Case Study: A Helical Minibinder Against Endonuclease V

The target is Endonuclease V from Candidatus Woesearchaeota; the sequence shown may be one domain of it.

Target sequence: MKADTRKLRDIQRKVAKEVSSADKFKLSEIKTVAGFDVTYFDNKILCAAIVYDLEKKEIIEKKHTISKMPMQYIPGYRAFRDGPAILQTYYDLESEPQVLMILGHGIAHPLKCGLATFVGAELAKPAIGAAKKLLAGEIEDNKIKILNETRGELVKTKEHAKPLYVSVGNMISLKNAVELVKKLNIPPHKLPEPLHLAHRHASTVLKKEREKQ

Starting binder sequence: MTEEERLRAQFAEFAARVLREIDYLARDVLEILNSPEAGTPEGTQEIKELIALMIVGLKAIVERAADGGRPPDKD

Co-folded model of the target and the binder:
């Protein structure tokens, strides 16, 4: 039975009104980016965060949280399942990353409120969504079009692999979001380095959790 | 259960999921059409958004059927 999603859509519409696709910073001023990835086990959410220094190309901070899954996945409403875990992990950070990079969509969503936008708006931080699959709309001239609006762009980061689907989360232009994803791509990795490292950290923690069983 | 019985059960579940998505859309759209927002730019935009969300849900149902019934856990 489908959960009542009307209340969730009301929240998404309110959040989307607070989102900006205007740059808050010059790209040259960005030194730290936090990557976030989530994984699931035993009805729990594991969220990993990596704060990455662009100039030194090194990890500044690693954190993770494990929390109870608040609901099952409902397509288009991922933010309500995964968003709280990302927020909790962000609040556990001791450093203050300038841009958040989240594995998922930002405004490339029917209500302009994907996971990256939900998190970016709640934290009032610049945020980028980078997803592995198209959620909604069509691809036209390398752009993601939803309801006749450009809401994202395809970025090829690895030869012979499917592209990343990049969208604004909050407080950054699409152009600069795409440029930052490209700048943080270190071959041969498909994911930009903060997301690549967050995925590895999540995998390491998950393996240790499964060994306790 | 036979292979044929398994395939029929999978199709019945697929069909039920599709019909529920259609029913949910119809209810939500009719609610807007019976409201003061009917015929306004705001009401029209909300209906377009609902249709786009229904397509997201239907794509997930189709992808689940193509992937052996495994429910998706990310988008």
């Amino acid at each position: 039975m489908k959960a009542d999603t009307r209340k969730l859509r009301d929240i998404q519409r309110k959040v989307a009104k607070e989102v900006s696709s205007a740059d808050k910073f010059k790209l040259s001023e960005i030194k730290t980016v936090a990557g976030f990835d989530v994984t699931y086990f035993d009805n729990k959410i594991l969220c990993a965060a990596i704060v990455y220094d662009l100039e030194k190309k090194e990890i500044i901070e690693k954190k993770h949280t494990i929390s109870k899954m608040p609901m099952q996945y409902i397509p288009g409403y991922r933010a309500f399942r995964d968003g709280p875990a990302i927020l909790q992990t962000y609040y556990d950070l001791e450093s203050e990353p300038q841009v958040l990079m989240i594995l998922g969509h930002g405004i490339a969503h029917p209500l302009k409120c994907g996971l990256a936008t939900f998190v970016g708006a709640e934290l009032a931080k610049p945020a980028i969504g980078a997803a592995k699959k198209l959620l909604a709309g069509e691809i036209e001239d390398n752009k993601i079009k939803i309801l006749n609006e450009t809401r994202g762009e395809l970025v090829k980061t690895k030869e012979h692999a499917k592209p990343l689907y990049v969208s604004v989360g909050n407080m950054i232009s699409l152009k600069n979001a795409v440029e930052l994803v490209k700048k943080l791509n270190i071959p041969p990795h498909k994911l930009p380095e903060p997301l690549h490292l967050a995925h590895r950290h999540a995998s390491t923690v998950l393996k240790k959790e499964r060994e306790k069983q | 259960m036979t292979e044929e019985e398994r395939l029929r059960a999978q199709f019945a579940e697929f069909a039920a999921r599709v019909l529920r998505e259609i029913d949910y859309l119809a209810r939500d759209v009719l609610e807007i059409l019976n409201s003061p927002e009917a015929g306004t730019p705001e009401g029209t935009q909300e209906i377009k958004e609902l249709i786009a969300l229904m397509i997201v849900g239907l794509k997930a149902i189709v992808e689940r059927a193509a992937d052996g019934g495994r429910p998706p856990d990310k988008d």

The structures and outcomes described here were all computed by a structural model, not measured; they are likely, but remain unverified.

1. The first variant carried three mutations in the starting binder: E to L at position 31, E to Q at position 49 and G to E at position 57. Applied together, they were predicted to yield a looser binder of the target, so the starting binder remained the incumbent, the best design so far. On helix 1, E31 had formed a salt bridge with target R6; L31 made only slight contact there. On helix 2, Q49 still touched target L111 but lost the salt bridge with R13. E57 gained one with target K2. The likely cost was the loss of two negative charges facing arginines.

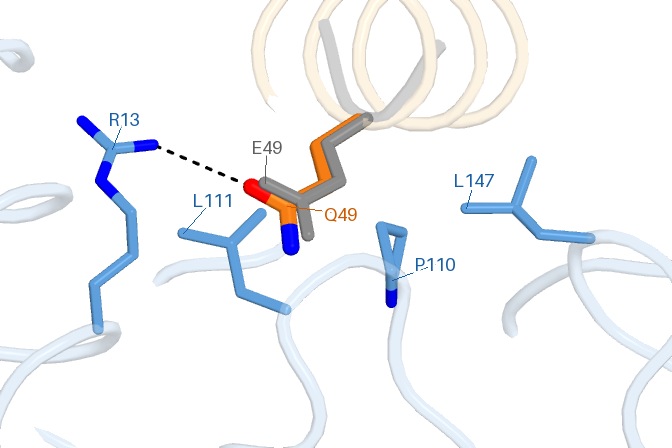
E to Q at position 49, with the old side chain in gray, the new one in orange and target residues R13, P110, L111 and L147 in blue. Only one of the repeated predictions is pictured each time, with dashes for its possible hydrogen bonds; the text goes by what most predictions agree on, which may be fewer bonds.

2. The next variant paired L to A at position 50 with E to K at position 63, both on helix 2. Introduced into the binder, they gave a predicted affinity that was compromised, and the incumbent stayed. L50 had lain against target R9, where A50 made only faint contact with R9 and R13. E63 had formed a salt bridge with target K133; K63 found no steady partner. Elsewhere, binder E46 lost its salt bridge with target R13. One plausible reason is charge: a lysine at position 63 cannot pair with another lysine.

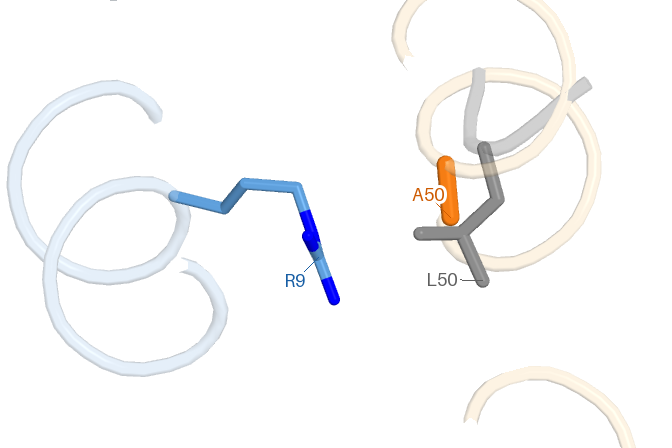
L to A at position 50, shown with target residue R9.

3. This variant combined T to I at position 44 with K to Q at position 48, on helix 2. With the starting binder as the baseline, the pair was predicted to raise affinity for the target, and the variant became the new incumbent. Position 44 had no steady target contact before or after. At position 48, glutamine rested against target L147 just as lysine had. The contacts therefore do not explain the gain, and neither mutation can be credited alone.

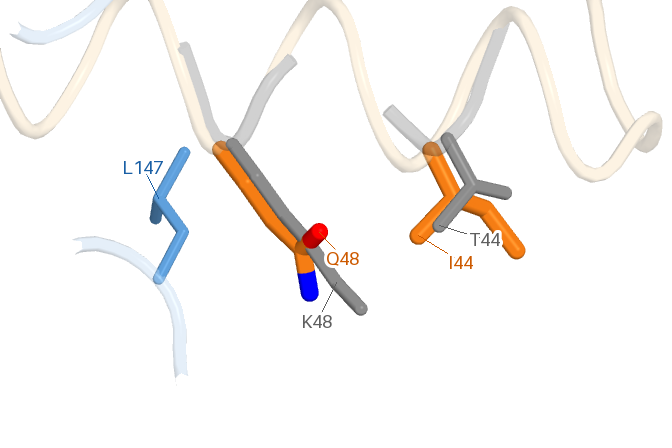
K to Q at position 48 and T to I at position 44, shown with target residue L147.

4. Here L to A at position 50 returned, now with A to D at position 52, one helical turn before V56. If we introduce this pair, what the model leads us to expect is much looser binding; the incumbent was kept. A50 again had only a faint contact with target R9, while D52 still touched P110. Binder E46 moved away from target R13 to form a salt bridge with R6, which also brought it close to the like-charged D10. That repulsion may have contributed to the loss.

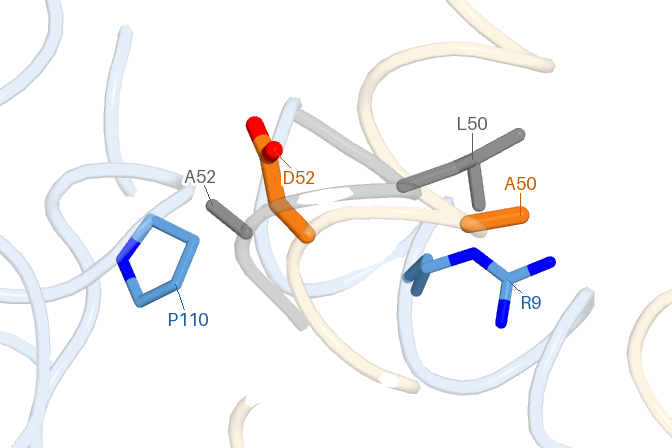
A to D at position 52 and L to A at position 50, shown with target residues R9 and P110.

5. Three mutations came together: E to H at position 46 on helix 2, and P to I at position 72 and K to Y at position 74 in the C-terminal loop. The variant's predicted affinity for the target was maintained, and the incumbent was retained. H46 kept its contact with target R13. I72 had a lighter hold on Y73 than proline had. K74 had formed a salt bridge with target D37 and a side-chain hydrogen bond to the backbone of V38; Y74 lost both but lay against K133, and its backbone bonded to Y73. These new contacts may have offset the lost ones.

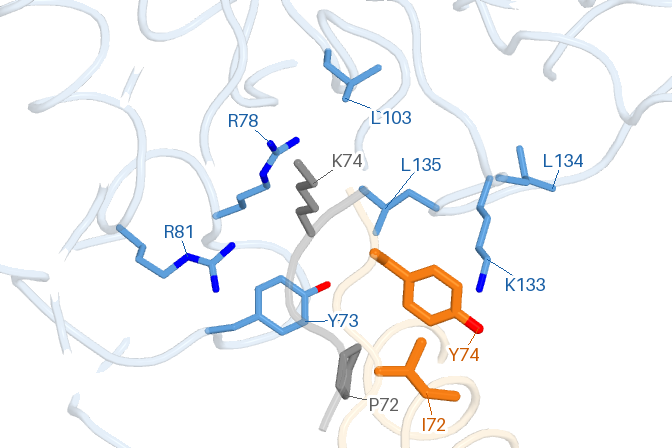
K to Y at position 74 and P to I at position 72, shown with target residues Y73, R78, R81, L103, K133, L134 and L135.

6. Two aromatic residues entered helix 2: G to W at position 57 and K to F at position 59. Applied to this binder, they were predicted to yield a looser binder of the target, and the incumbent stood. W57 gained contacts with target I74, P75 and Y77, plus a side-chain hydrogen bond to the backbone of P75. F59 lost lysine's light contacts with L134, L135 and A136. Meanwhile, binder L53 lost L111 and V56 lost P110. The bulk of tryptophan may have disturbed these neighboring contacts.

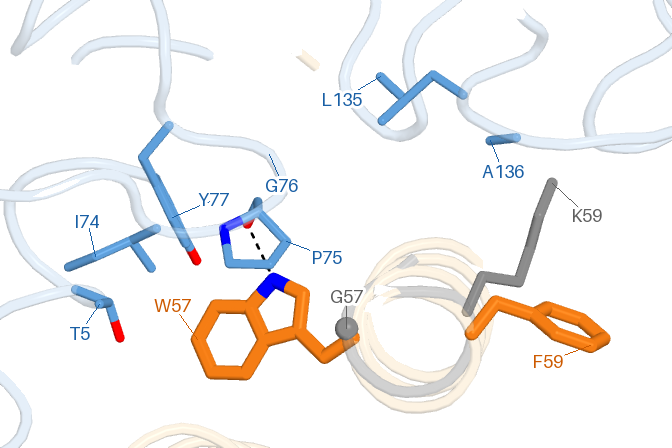
G to W at position 57 and K to F at position 59, shown with target residues T5, I74, P75, G76, Y77, L135 and A136.

7. This variant changed Y to F at position 24 on helix 1 and D to N at position 75, the binder's last residue. Introduced into the binder, the two gave a predicted affinity that was conserved, so the incumbent did not change. F24 lay against target K2 as tyrosine had, which suggests that the hydroxyl mattered little. N75 gained side-chain hydrogen bonds to H105 and to the backbone of L134, while neighboring K74 gave up its contact with R78.

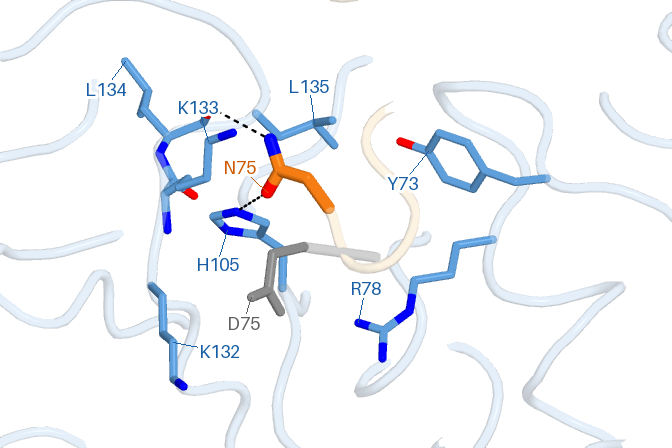
D to N at position 75, shown with target residues Y73, R78, H105, K132, K133, L134 and L135.

8. The mutations were E to D at position 31, P to W at position 72 and K to L at position 74. With the incumbent as the baseline, they were predicted to lower affinity for the target, and they were not carried forward. D31 preserved the salt bridge with target R6. W72 made only light contact with Y73 and K133. L74 lost the salt bridge with D37 and the hydrogen bond to V38, keeping only a backbone bond to Y73. Leucine has no charge to offer D37, and unlike tyrosine in the fifth variant, its side chain found no replacement contact.

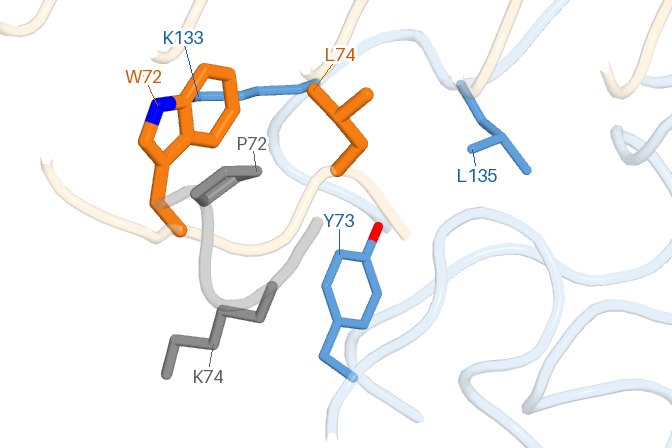
K to L at position 74 and P to W at position 72, with the old binder laid onto the new pose and target residues Y73, K133 and L135 shown.

9. Three positions changed: E to K at 49 and L to K at 53, both on helix 2, and D to S at 75. If we introduce them, what the model foresees is much looser binding, and the incumbent remained. E49 had paired with target R13, and L53 had nestled among R9, P110 and L111. The model could not settle on a reliable placement for the variant, so its new contacts cannot be read. Two added positive charges near arginines are a plausible cause.

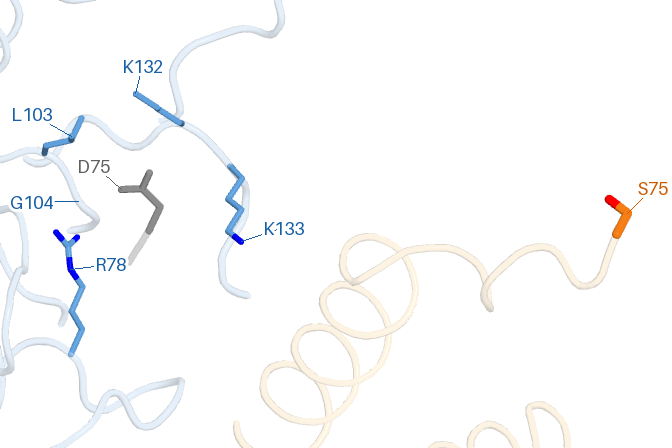
D to S at position 75, with the variant laid onto the earlier design's pose and target residues R78, L103, G104, K132 and K133 shown.

10. This variant carried L to R at position 53, P to L at position 72 and D to E at position 75. Its predicted affinity for the target decreased sharply, leaving the incumbent in place. R53 hydrogen-bonded to target Y77 and the backbone of P75, but lost leucine's contacts with R9 and L111. L72 stayed against Y73, and E75 gained a hydrogen bond to the same tyrosine. The new bonds evidently did not compensate; a charged side chain probably suits this largely nonpolar spot poorly.

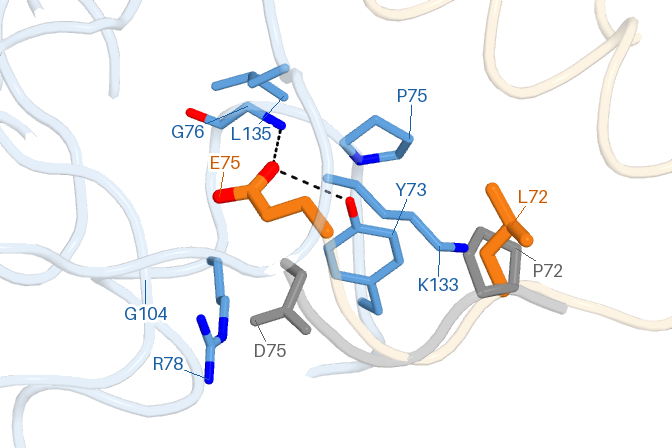
D to E at position 75 and P to L at position 72, shown with target residues Y73, P75, G76, R78, G104, K133 and L135.

11. On helix 2, A to E at position 52 was combined with K to V at position 59. Applied to this binder, the pair was predicted to yield a binder equivalent to the incumbent, which was kept. E52 still touched target P110 and reached I146 and L147 as well. V59 had no steady contact, whereas lysine had brushed L134, L135 and A136. Glutamate's greater length may explain its wider reach, though this brought no predicted gain.

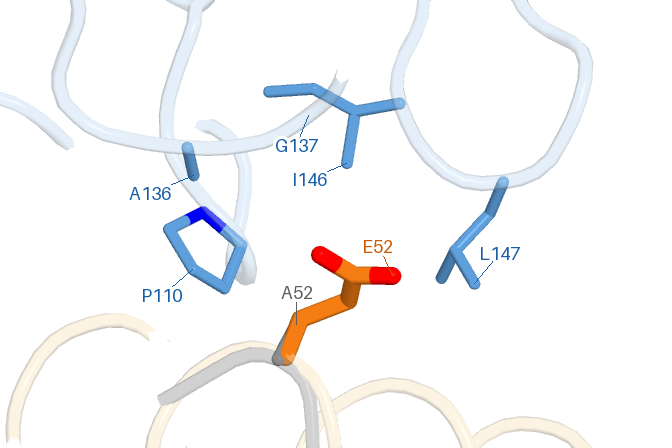
A to E at position 52, shown with target residues P110, A136, G137, I146 and L147.

12. Three small residues entered helix 2: A to G at position 52, V to S at position 56 and A to S at position 60. Introduced into the binder, they gave a predicted affinity that was severely compromised, and the incumbent held. V56 had touched target P75, P110, L135 and A136; S56 kept only a side-chain hydrogen bond to the backbone of L135. G52 and S60 had weaker contact with the prolines their alanines had met. Lost nonpolar surface is the likely reason.

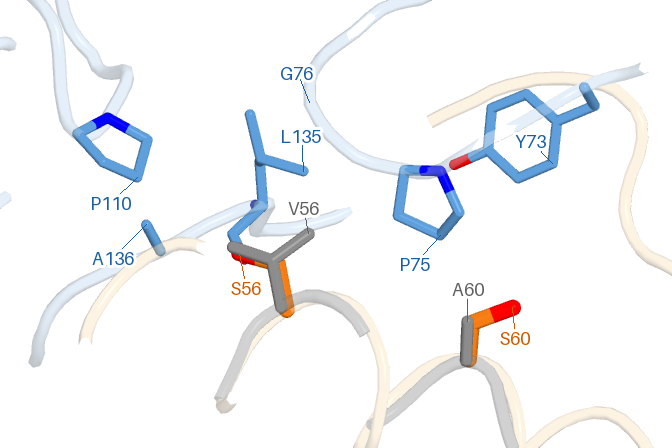
V to S at position 56 and A to S at position 60, shown with target residues Y73, P75, G76, P110, L135 and A136.

13. Adjacent helix 2 residues changed: E to H at position 49 and L to F at position 50. With the incumbent as the baseline, the pair was predicted to lower affinity for the target by a wide margin, and it was set aside. E49 had held target R13 by a salt bridge and touched L111, while L50 had covered R9. No dependable pose emerged for the variant. Histidine's weaker ability to pair with an arginine may be part of the cause.

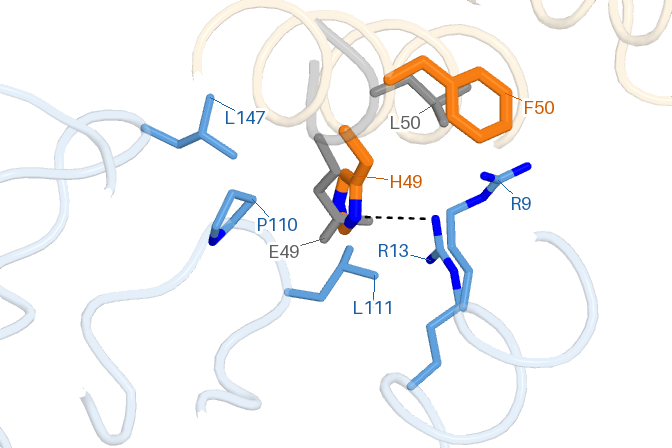
E to H at position 49 and L to F at position 50, shown with target residues R9, R13, P110, L111 and L147.

14. This variant joined L to V at position 50 with L to G at position 53. If we introduce both, what the model suggests we will see is much looser binding; the incumbent was unchanged. L50 had met target R9, and L53 had met R9, P110 and L111. Again the predicted placement was too uncertain for new contacts to be described. Glycine has no side chain to fill leucine's place, which may account for much of the loss.

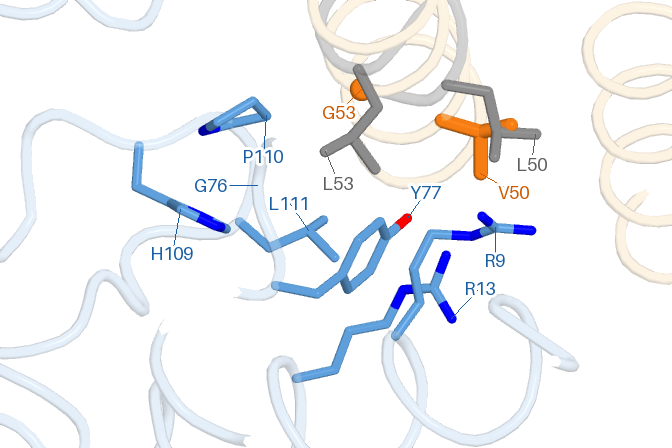
L to G at position 53 and L to V at position 50, shown with target residues R9, R13, G76, Y77, H109, P110 and L111.

15. The mutations were G to K at position 39, in the loop between the helices, and L to N at position 50 and D to Q at position 67, both on helix 2. The variant's predicted affinity for the target increased, making it the new incumbent. N50 exchanged leucine's contact with target R9 for a hydrogen bond to R13. Positions 39 and 67 had no steady contact before or after. On helix 1, binder F14 gained Y73 and P75, and R17 gained Q72. Asparagine's polarity suits an arginine, but the three mutations were not tested separately.

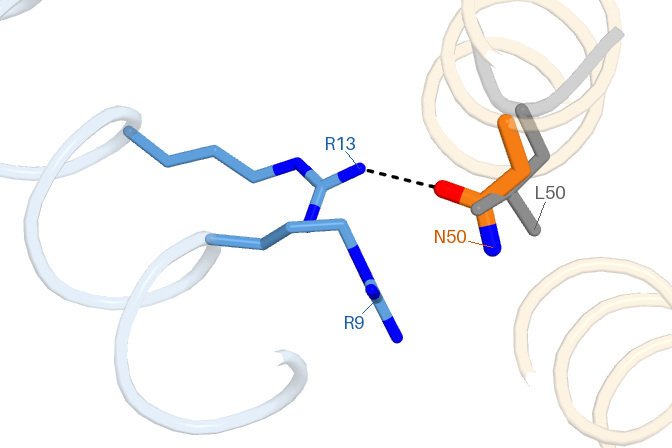
L to N at position 50, shown with target residues R9 and R13.

The last variant was the best design overall, and its predicted affinity was far better than the starting binder's. It carries K39, I44, Q48, N50 and Q67.

Final binder sequence: MTEEERLRAQFAEFAARVLREIDYLARDVLEILNSPEAKTPEGIQEIQENIALMIVGLKAIVERAAQGGRPPDKD

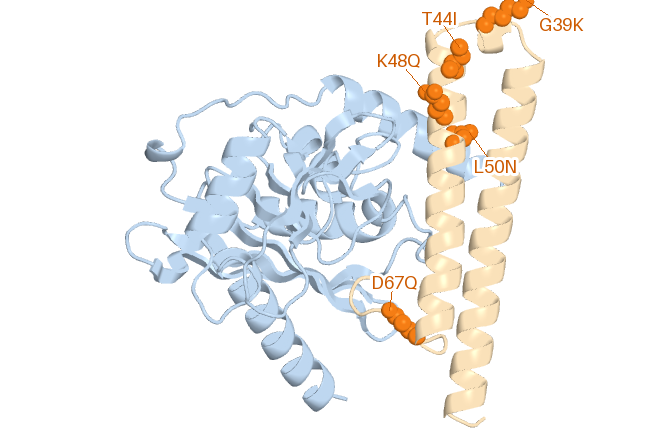
The whole final complex, with the target in pale blue, the binder in pale orange and the side chains that differ from the start as orange spheres.

What this target wants from a binder, as far as the predictions show, is an acidic rim around a nonpolar core. E21, D28, E31, E46 and E49 face the target's arginines R6, R9 and R13, while E63 pairs with K133. Every variant that replaced E49 was predicted to be worse, though always alongside other mutations. Position 46 was more forgiving, since histidine was tolerated there.

In the core, the predictions favor leucine at 53, valine at 56 and alanine at 60, set against P75, P110, L111, L135 and A136. Lysine, arginine and glycine at 53 all came with large predicted losses, as did serine at 56 and 60. Position 52 accepted glutamate, while aspartate and glycine appeared only in losing combinations.

Position 50 favors asparagine, beside R13; alanine, valine and phenylalanine all appeared in weaker variants. In the loop, K74 pairs with D37. Tyrosine could stand in for it, whereas leucine came with a loss. The predictions advise against positive charge at 49, 53 or 63, polar or missing side chains in the core, and bulk at 57, where extra contacts did not bring tighter predicted binding. Because most mutations were made in groups, these remain preferences, not proven rules.